The starting design is a 77-residue minibinder that lays its second and third helices against a helix-turn-helix domain protein from an unclassified Caudoviricetes virus. All structures here are computed, and every effect on binding is an estimate that no experiment has checked.

Target sequence: MIVFVIKHLSEEKGLSRYKLAKLAGISKPYLILLEDNKRMNPTLHVLESIANVLNVNVKKLFYSELDVEELREEMYRRIEVLGLDSKEVYEISQIIDLLLNVEGTFK

Starting design: SEAEARARFRRLAREARSLLRRLRRRGGRRTRREARYEWAYIRNKVRRVRRNPRAAREFVRVLRQENRRLREMLRRQ

This is the structural model for those sequences.
Amino acid sequence: MIVFVIKHLSEEKGLSRYKLAKLAGISKPYLILLEDNKRMNPTLHVLESIANVLNVNVKKLFYSELDVEELREEMYRRIEVLGLDSKEVYEISQIIDLLLNVEGTFK
Amino acid sequence: SEAEARARFRRLAREARSLLRRLRRRGGRRTRREARYEWAYIRNKVRRVRRNPRAAREFVRVLRQENRRLREMLRRQ
């Protein structure tokens, strides 16, 4: 299952829902469904538009539930190299939290 | 309520600490390494709830899933 982290990224960048939807060329209701992971199947074009507005690679907009173990290993590596309180550890920790909290979460 | 969520979070955090301590005692080198880093992850959640009690509700689900995983790891030791 794919989990979109668009809400997390927009909040991190301080970008309102209205502005993100307007600049990405999608409706605000549609964006809200994507942000809430309500069983949407966005096109690559929509995802690329959102990524461009957020100034991130399109691959940063989503994660697979199969990624949790890989993300844990990367988090452990970042803790060892950069320390627990580093920005890089905090960022990946939040993605793991989102994946573990999503409705219909693995298991 | 917020108070109930905080209490539940504290119970789950104590369970996680106990599970991780047992993994560090009973596990091989790889398991002990993972337990050390996993404890750092959980302690981060404890600090965040201390600073912002509203976060407890969010992290109860996280800790519940993590404790399930840790119990399974311990069974395999």

On binder helix 2, Tyr37 rests against target Tyr76, Ile79 and Glu80, and Tyr41 against target Met75, Ser93 and Ile96. Binder Arg33, Lys45, Arg47 and Arg48 form salt bridges with acidic target residues. On helix 3, binder Val62 and Glu66 meet target Leu100. Binder Glu34, Glu58 and Arg69 each lie near a target residue of the same charge.

Each candidate is made from the template, the best design so far, and compared with it. Mutations always refer to the binder.

## Candidate 1

With Y37D, E58Y, V62S and Q65I, the design is predicted to bind worse. Its placement is uncertain, so we can reason only from the template's contacts. Binder Tyr37 covers target Tyr76 and Ile79 and hydrogen-bonds to Glu80. Aspartate would remove that ring and bring a negative charge toward an acid, while serine at 62 offers less nonpolar surface to target Leu100.

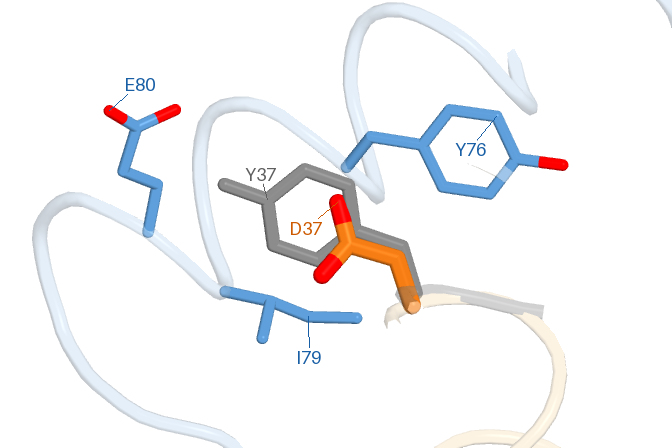
Y37D (old side chain gray, new orange) near target Tyr76, Ile79 and Glu80 (blue), with the variant laid onto the template's pose. Each close-up shows one of several predicted models, with close polar atoms joined by dashes; the text counts only contacts that most of the models share.

## Candidate 2

R33A, Y37F, E58L and R61L make a much poorer predicted binder, with no reliable placement. The new side chains cannot reproduce the salt bridge from binder Arg33 to target Glu73, or the hydrogen bonds from binder Tyr37 to target Glu80 and from binder Arg61 to the backbone of target Asn101. These losses may add up.

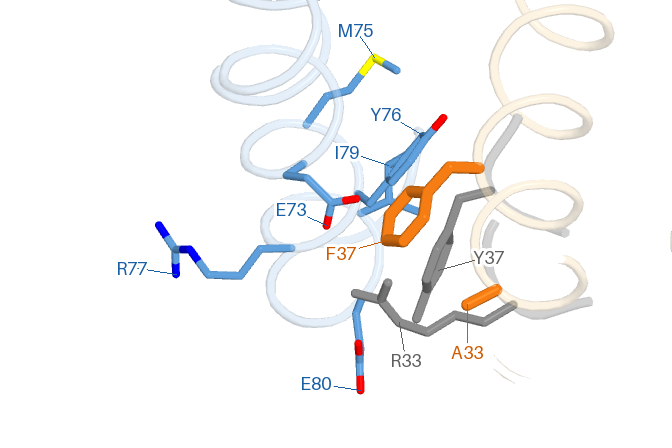
Y37F and R33A near target Glu73, Tyr76 and Glu80, superposed on the template's pose.

## Candidate 3

The combination A40L, V62T and R69K is computed to be strongly unfavorable, and its binding mode is unresolved. In the template, these positions touch target Leu84, Leu100 and Arg72, respectively. Threonine puts a hydroxyl into a partly nonpolar contact, and lysine keeps a positive charge beside target Arg72. Such modest changes do not readily explain so large a drop.

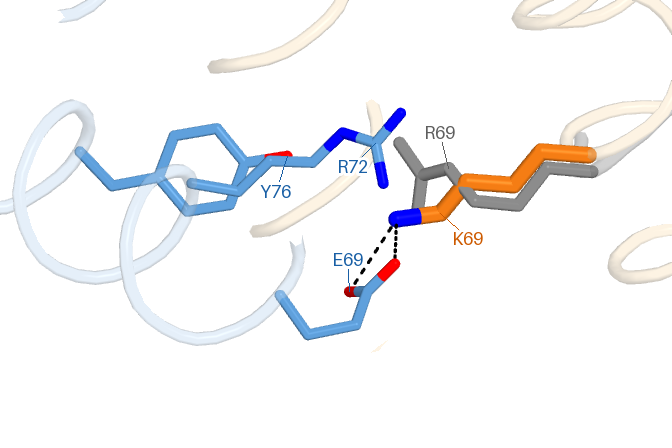
R69K with target Glu69, Arg72 and Tyr76.

## Candidate 4

Together, Y37F, R47H and E58D are predicted to be damaging. The model cannot place this candidate with confidence. Phenylalanine keeps the ring at 37 but lacks the hydroxyl for target Glu80, and histidine, short and mostly neutral, is unlikely to replace the salt bridge from binder Arg47 to target Asp85.

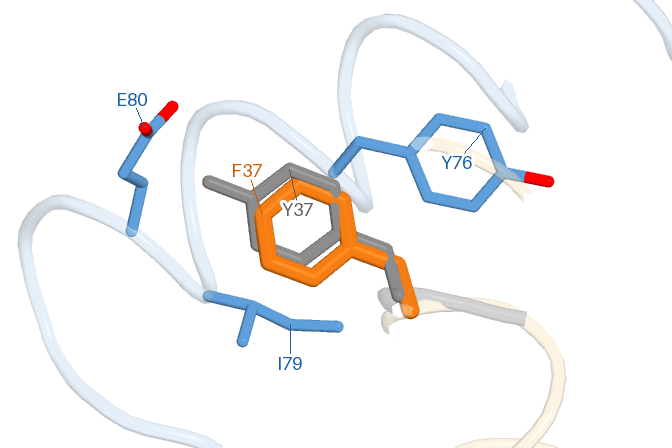
Y37F beside target Tyr76, Ile79 and Glu80.

## Candidate 5

The pair Y37V and V62A gives a poorer predicted binder without a dependable pose. Both side chains shrink, one facing target Tyr76 and Ile79, the other target Asp97 and Leu100. Thinner packing on both helices is a plausible cause, along with the missing hydrogen-bond donor for target Glu80.

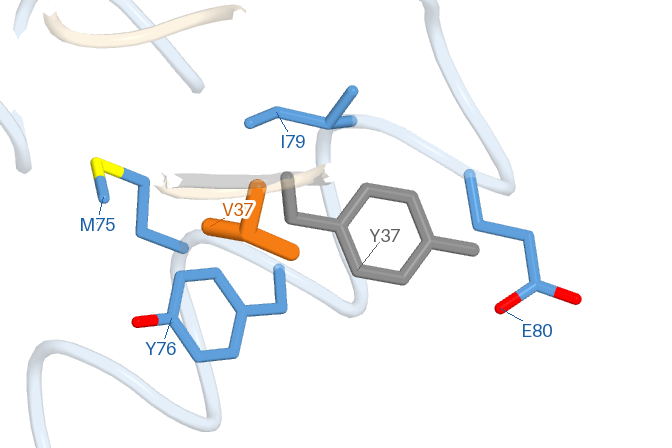
Y37V overlaid on the template's pose, with target Met75, Tyr76, Ile79 and Glu80.

## Candidate 6

Carrying E38N, Y41W, E58R and E66Y, this candidate is predicted to bind far worse. Its orientation is in doubt. Tryptophan may be too bulky where binder Tyr41 fits against target Met75 and Ile96 and hydrogen-bonds to Asp97. Binder Glu66 also gives up the charge that pairs with target Arg72, and asparagine may not reach target Tyr76 as Glu38 does.

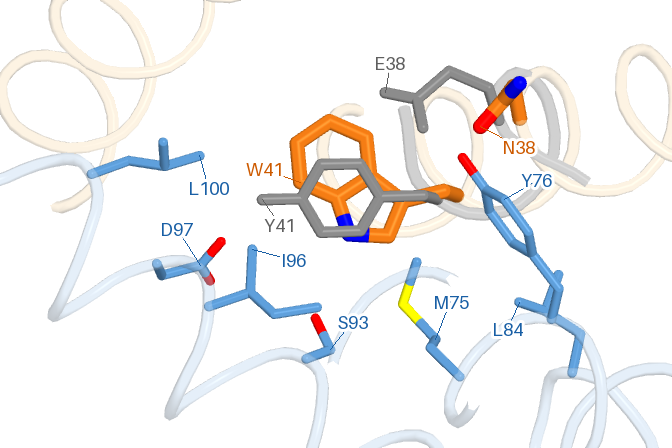
Y41W and E38N near target Met75, Tyr76, Ile96 and Asp97, laid onto the template's pose.

## Candidate 7

K45R, R47H, E58D and R69K are predicted to be highly damaging, and no trustworthy pose emerges. Three of the swaps conserve charge but alter reach and shape. That could matter for binder Lys45, which bonds to both target Ser93 and Asp97. Histidine at 47 again puts the salt bridge to target Asp85 at risk.

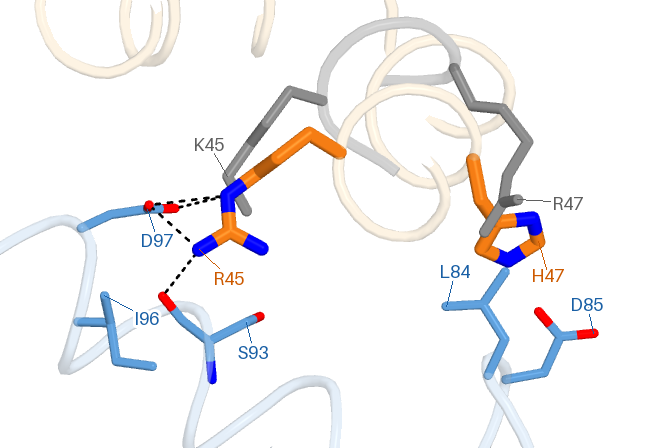
K45R and R47H with target Asp85, Ser93 and Asp97.

## Candidate 8

Introducing Q65E and R69Y is predicted to be advantageous. Binder Tyr69 keeps the contact with target Arg72 without the old arginine's repelling charge. Binder Glu65 settles against target Leu100, which glutamine only grazed, though it sits near the like-charged target Glu103.

Elsewhere, binder Glu38 gains a salt bridge to target Arg72 and contact with the Tyr76 side chain, while binder Arg61 loses its hydrogen bond to the target backbone. A friendlier environment for target Arg72 may explain the gain, although neither mutation is tested alone. This candidate becomes the template.

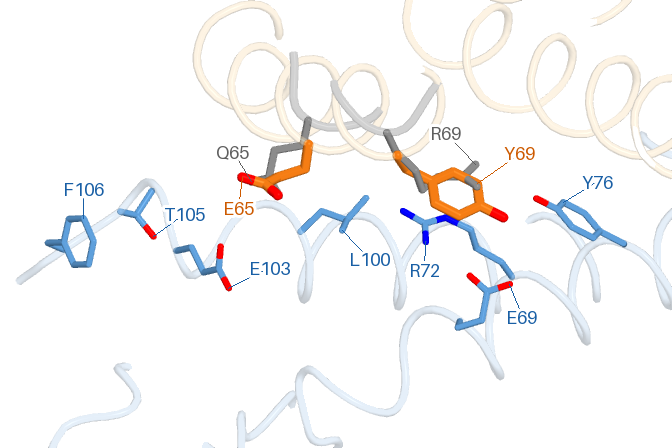
Q65E and R69Y with target Glu69, Arg72, Leu100 and Glu103.

## Candidate 9

With E38D and E58D, the design is a much poorer predicted binder, and its position on the target is unclear. Each acid loses just one methylene group. Binder Glu58 only brushes target Asn101, whereas Glu38 engages both target Arg72 and Tyr76, so lost reach at 38 is the likelier explanation.

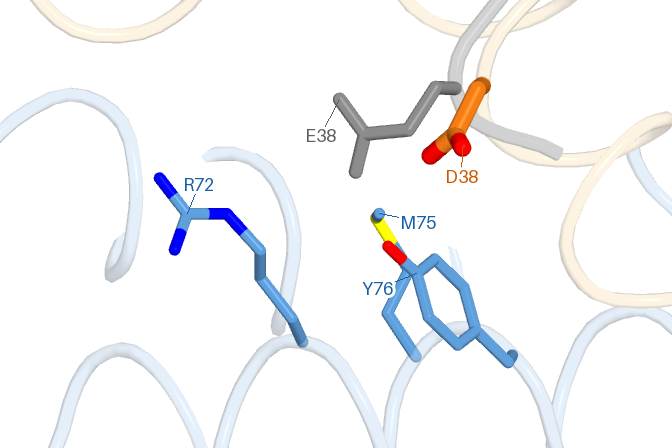
E38D near target Arg72, Met75 and Tyr76, superposed on the template's pose.

## Candidate 10

E34K, R61Q and E65M are computed to be strongly favorable. Binder Lys34 still leans on target Tyr76 and adds a salt bridge to Glu73. Methionine at 65 removes the negative charge near target Glu103 and lies across Leu100, Glu103 and Gly104. Binder Gln61 touches target Gly104 as well as Asn101.

Binder Val62 also reaches target Asn101, and binder Arg64 and Tyr69 gain hydrogen bonds to the target's Gly104 backbone and Glu69, respectively. Better charge matching and broader packing probably both contribute. All three mutations pass into the template.

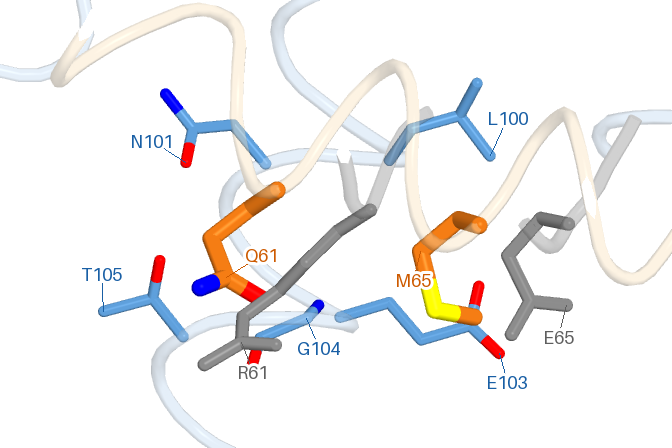
E65M and R61Q with target Leu100, Asn101, Glu103 and Gly104.

## Candidate 11

The set E38R, K45T and R48Y is predicted to bind far worse, with no convincing docking. Arginine at 38 would face target Arg72 with a like charge in place of a salt bridge. Threonine at 45 is short and neutral, so it cannot supply lysine's ion pair with target Asp97.

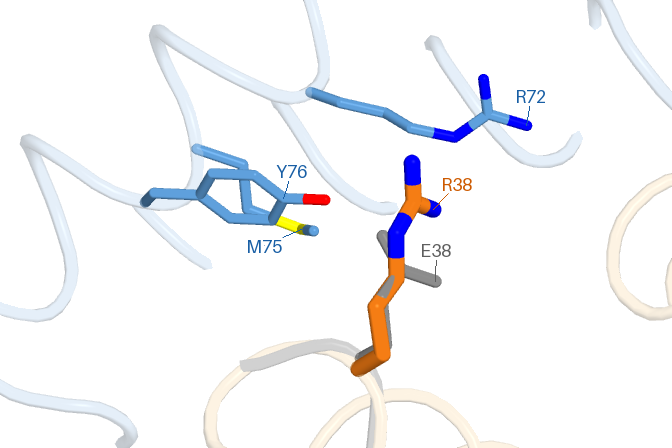
E38R overlaid on the template's pose, beside target Arg72, Met75 and Tyr76.

## Candidate 12

R8E, R26I, A40L and N44L yield a better predicted binder. Leu40 extends the old alanine's contact with target Leu84 to include Ile79, and Leu44 joins it on Leu84, where asparagine made no lasting contact. The leucines appear to cover a hydrophobic patch. Positions 8 and 26, on helix 1, have no stable target contact before or after.

Binder Lys34 adds bonds to target Glu69 and Tyr76, and binder Arg47 regains its bridge to target Asp85. The contact between binder Tyr41 and target Ser93 goes, as does the hydrogen bond from binder Arg64. A40L also appears in candidate 3, a reminder that a group's outcome is no verdict on each member. All four mutations are carried forward.

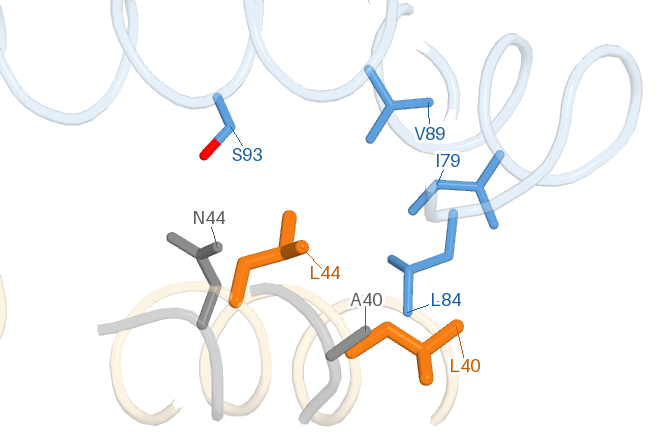
A40L and N44L with target Ile79, Leu84, Val89 and Ser93.

## Candidate 13

Combining Y37H, E38F, R48K and F59H is computed to be very unfavorable. The pose is unreliable, but phenylalanine at 38 cannot form the salt bridge to target Arg72, and the smaller histidine at 37 probably covers less of target Tyr76 and Ile79. The contacts of binder Arg48 with target Tyr90 and binder Phe59 with target Asp97 may also suffer.

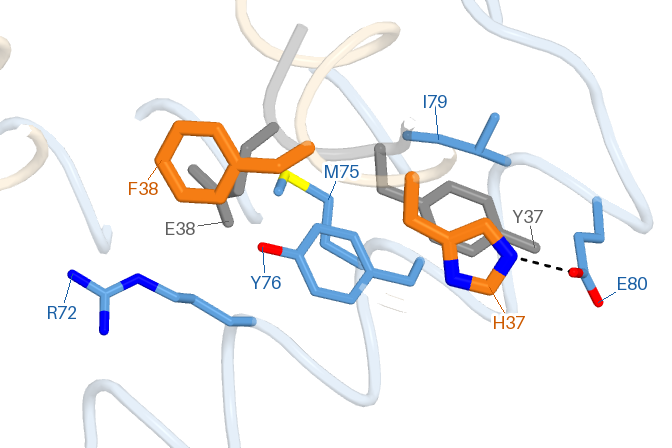
Y37H and E38F with target Arg72, Tyr76, Ile79 and Glu80.

## Candidate 14

After K34V, Y37L, L44Y and E58R, the design is predicted to bind much worse and has no well-defined placement. Valine and leucine cannot make the bonds from binder Lys34 to target Glu69 and Glu73, or from binder Tyr37 to target Glu80. Tyrosine at 44 might also crowd target Leu84.

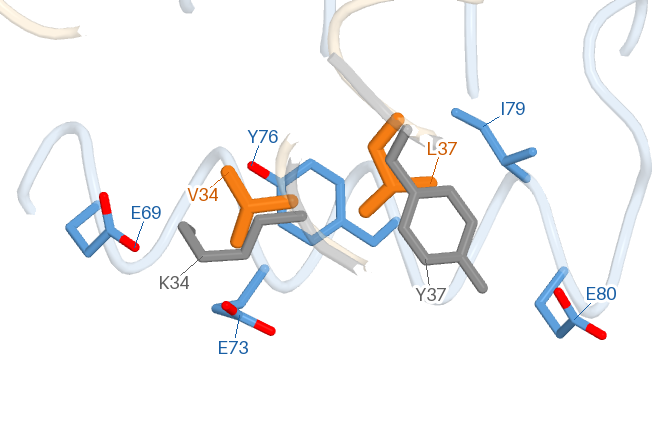
Y37L and K34V near target Glu69, Glu73, Tyr76 and Glu80, laid onto the template's pose.

## Candidate 15

K34E and Y69R, which restore two starting residues, are predicted to be damaging. Here the new contacts can be read. Binder Glu34 confronts target Glu69 and Glu73 with a like charge where lysine made salt bridges. Binder Arg69 still touches target Arg72, but brings repulsion back and loses tyrosine's hydrogen bond to target Glu69.

Binder Glu38 loses its packing against target Tyr76, and binder Glu66 takes over from Met65 on target Leu100. The result supports charge matching in this region, without separating the two positions.

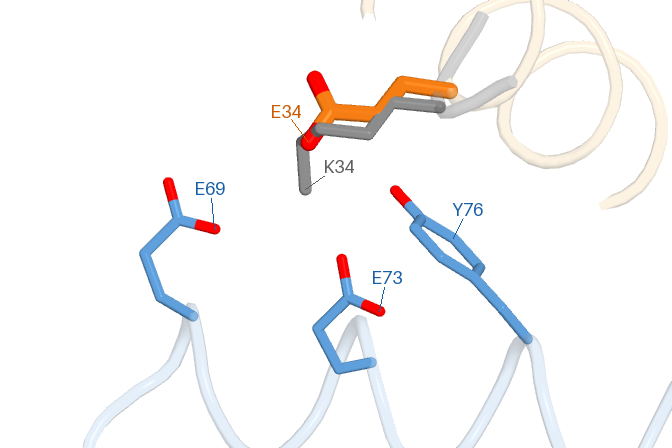
K34E with target Glu69, Glu73 and Tyr76.

## Candidate 16

A far poorer predicted binder results from K34H, E38L, L40F and V62G. Its fit to the target is uncertain. Histidine and leucine probably forfeit the salt bridges to target Glu69, Glu73 and Arg72. Glycine removes the side chain that meets target Asp97, Leu100 and Asn101, and may loosen helix 3.

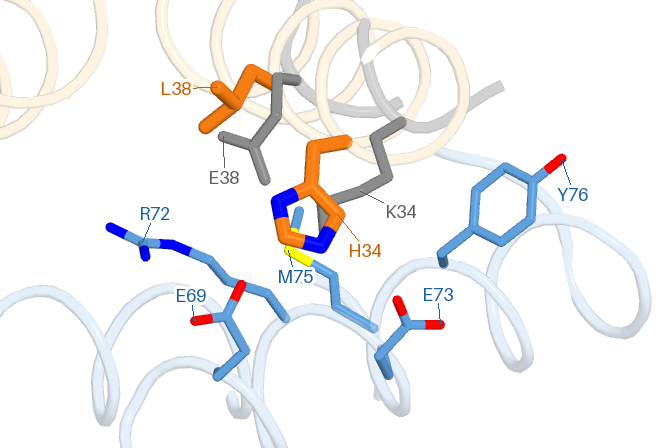
K34H and E38L with target Glu69, Arg72, Glu73 and Tyr76.

## Candidate 17

The mutations E38A, K45M and M65R are predicted to be severely damaging, leaving the pose unsettled. The first two remove the charged partners of target Arg72 and Asp97. Arginine at 65 could in principle pair with target Glu103, but any such benefit does not rescue the combination.

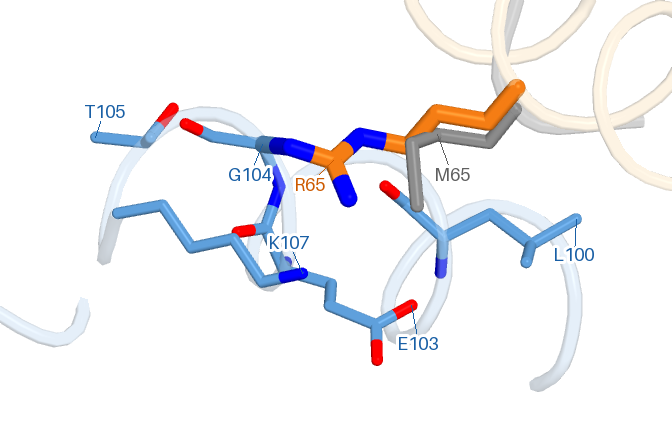
M65R with target Leu100, Glu103 and Gly104.

## Candidate 18

With Y37S, Y41S, R47Y and E66H, the candidate is predicted to bind far worse, and no clear binding mode is found. Serine retains a hydroxyl but has neither the reach nor the surface of the tyrosines that cover target Met75, Tyr76, Ile79 and Ile96. The other two mutations remove the charges paired with target Asp85 and Arg72.

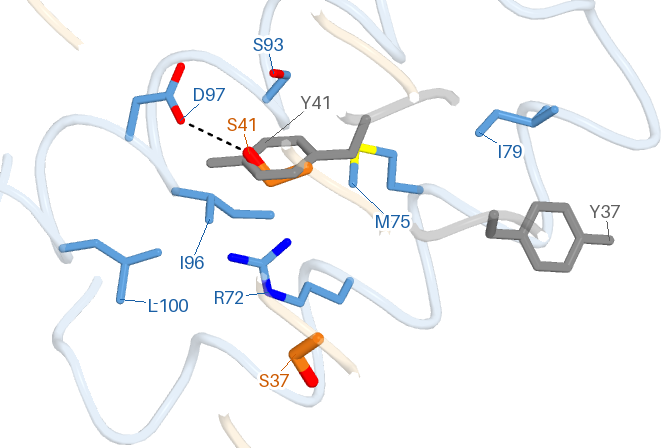
Y41S and Y37S with target Met75, Ile79, Ile96 and Asp97.

## What the target wants

The best design is candidate 12, which has a confidently modeled interface and is predicted to bind far better than the start. It carries R8E, R26I, E34K, A40L, N44L, R61Q, Q65M and R69Y.

Final design: SEAEARAEFRRLAREARSLLRRLRRIGGRRTRRKARYEWLYIRLKVRRVRRNPRAAREFVQVLRMENRYLREMLRRQ

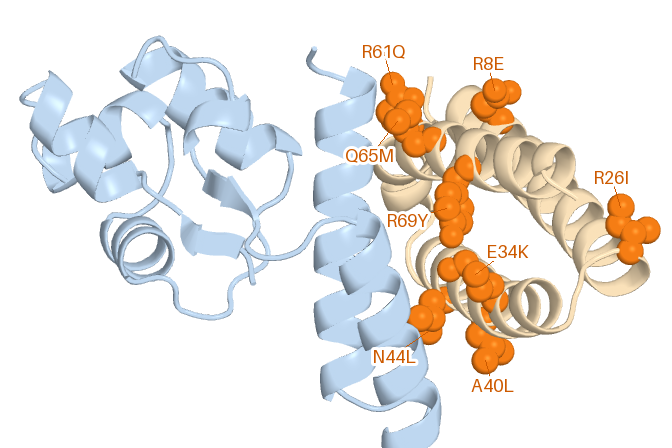
The final complex, with the target pale blue, the binder pale orange and side chains that differ from the start as orange spheres.

The predictions favor charges matched site by site: binder Arg33 and Lys34 for the target's Glu69 and Glu73 patch, Lys45 for target Asp97, and Arg47 for target Asp85. Target Arg72 suits glutamates at binder positions 38 and 66, with a neutral tyrosine at 69.

They also favor tyrosines at binder positions 37 and 41, whose rings cover the target's nonpolar surface while they hydrogen-bond to target Glu80 and Asp97. Leucines at 40 and 44 suit the patch around target Leu84, and binder Gln61, Val62 and Met65 cover the target stretch from Leu100 to Gly104.

The changes to avoid appear to be like charges opposite target Glu69, Arg72 or Glu73, smaller or more polar side chains at binder position 62, and replacements of binder Tyr37 or Glu38. Every candidate that alters one of those last three positions is a poorer predicted binder, even with a conservative swap, although each carries other mutations too.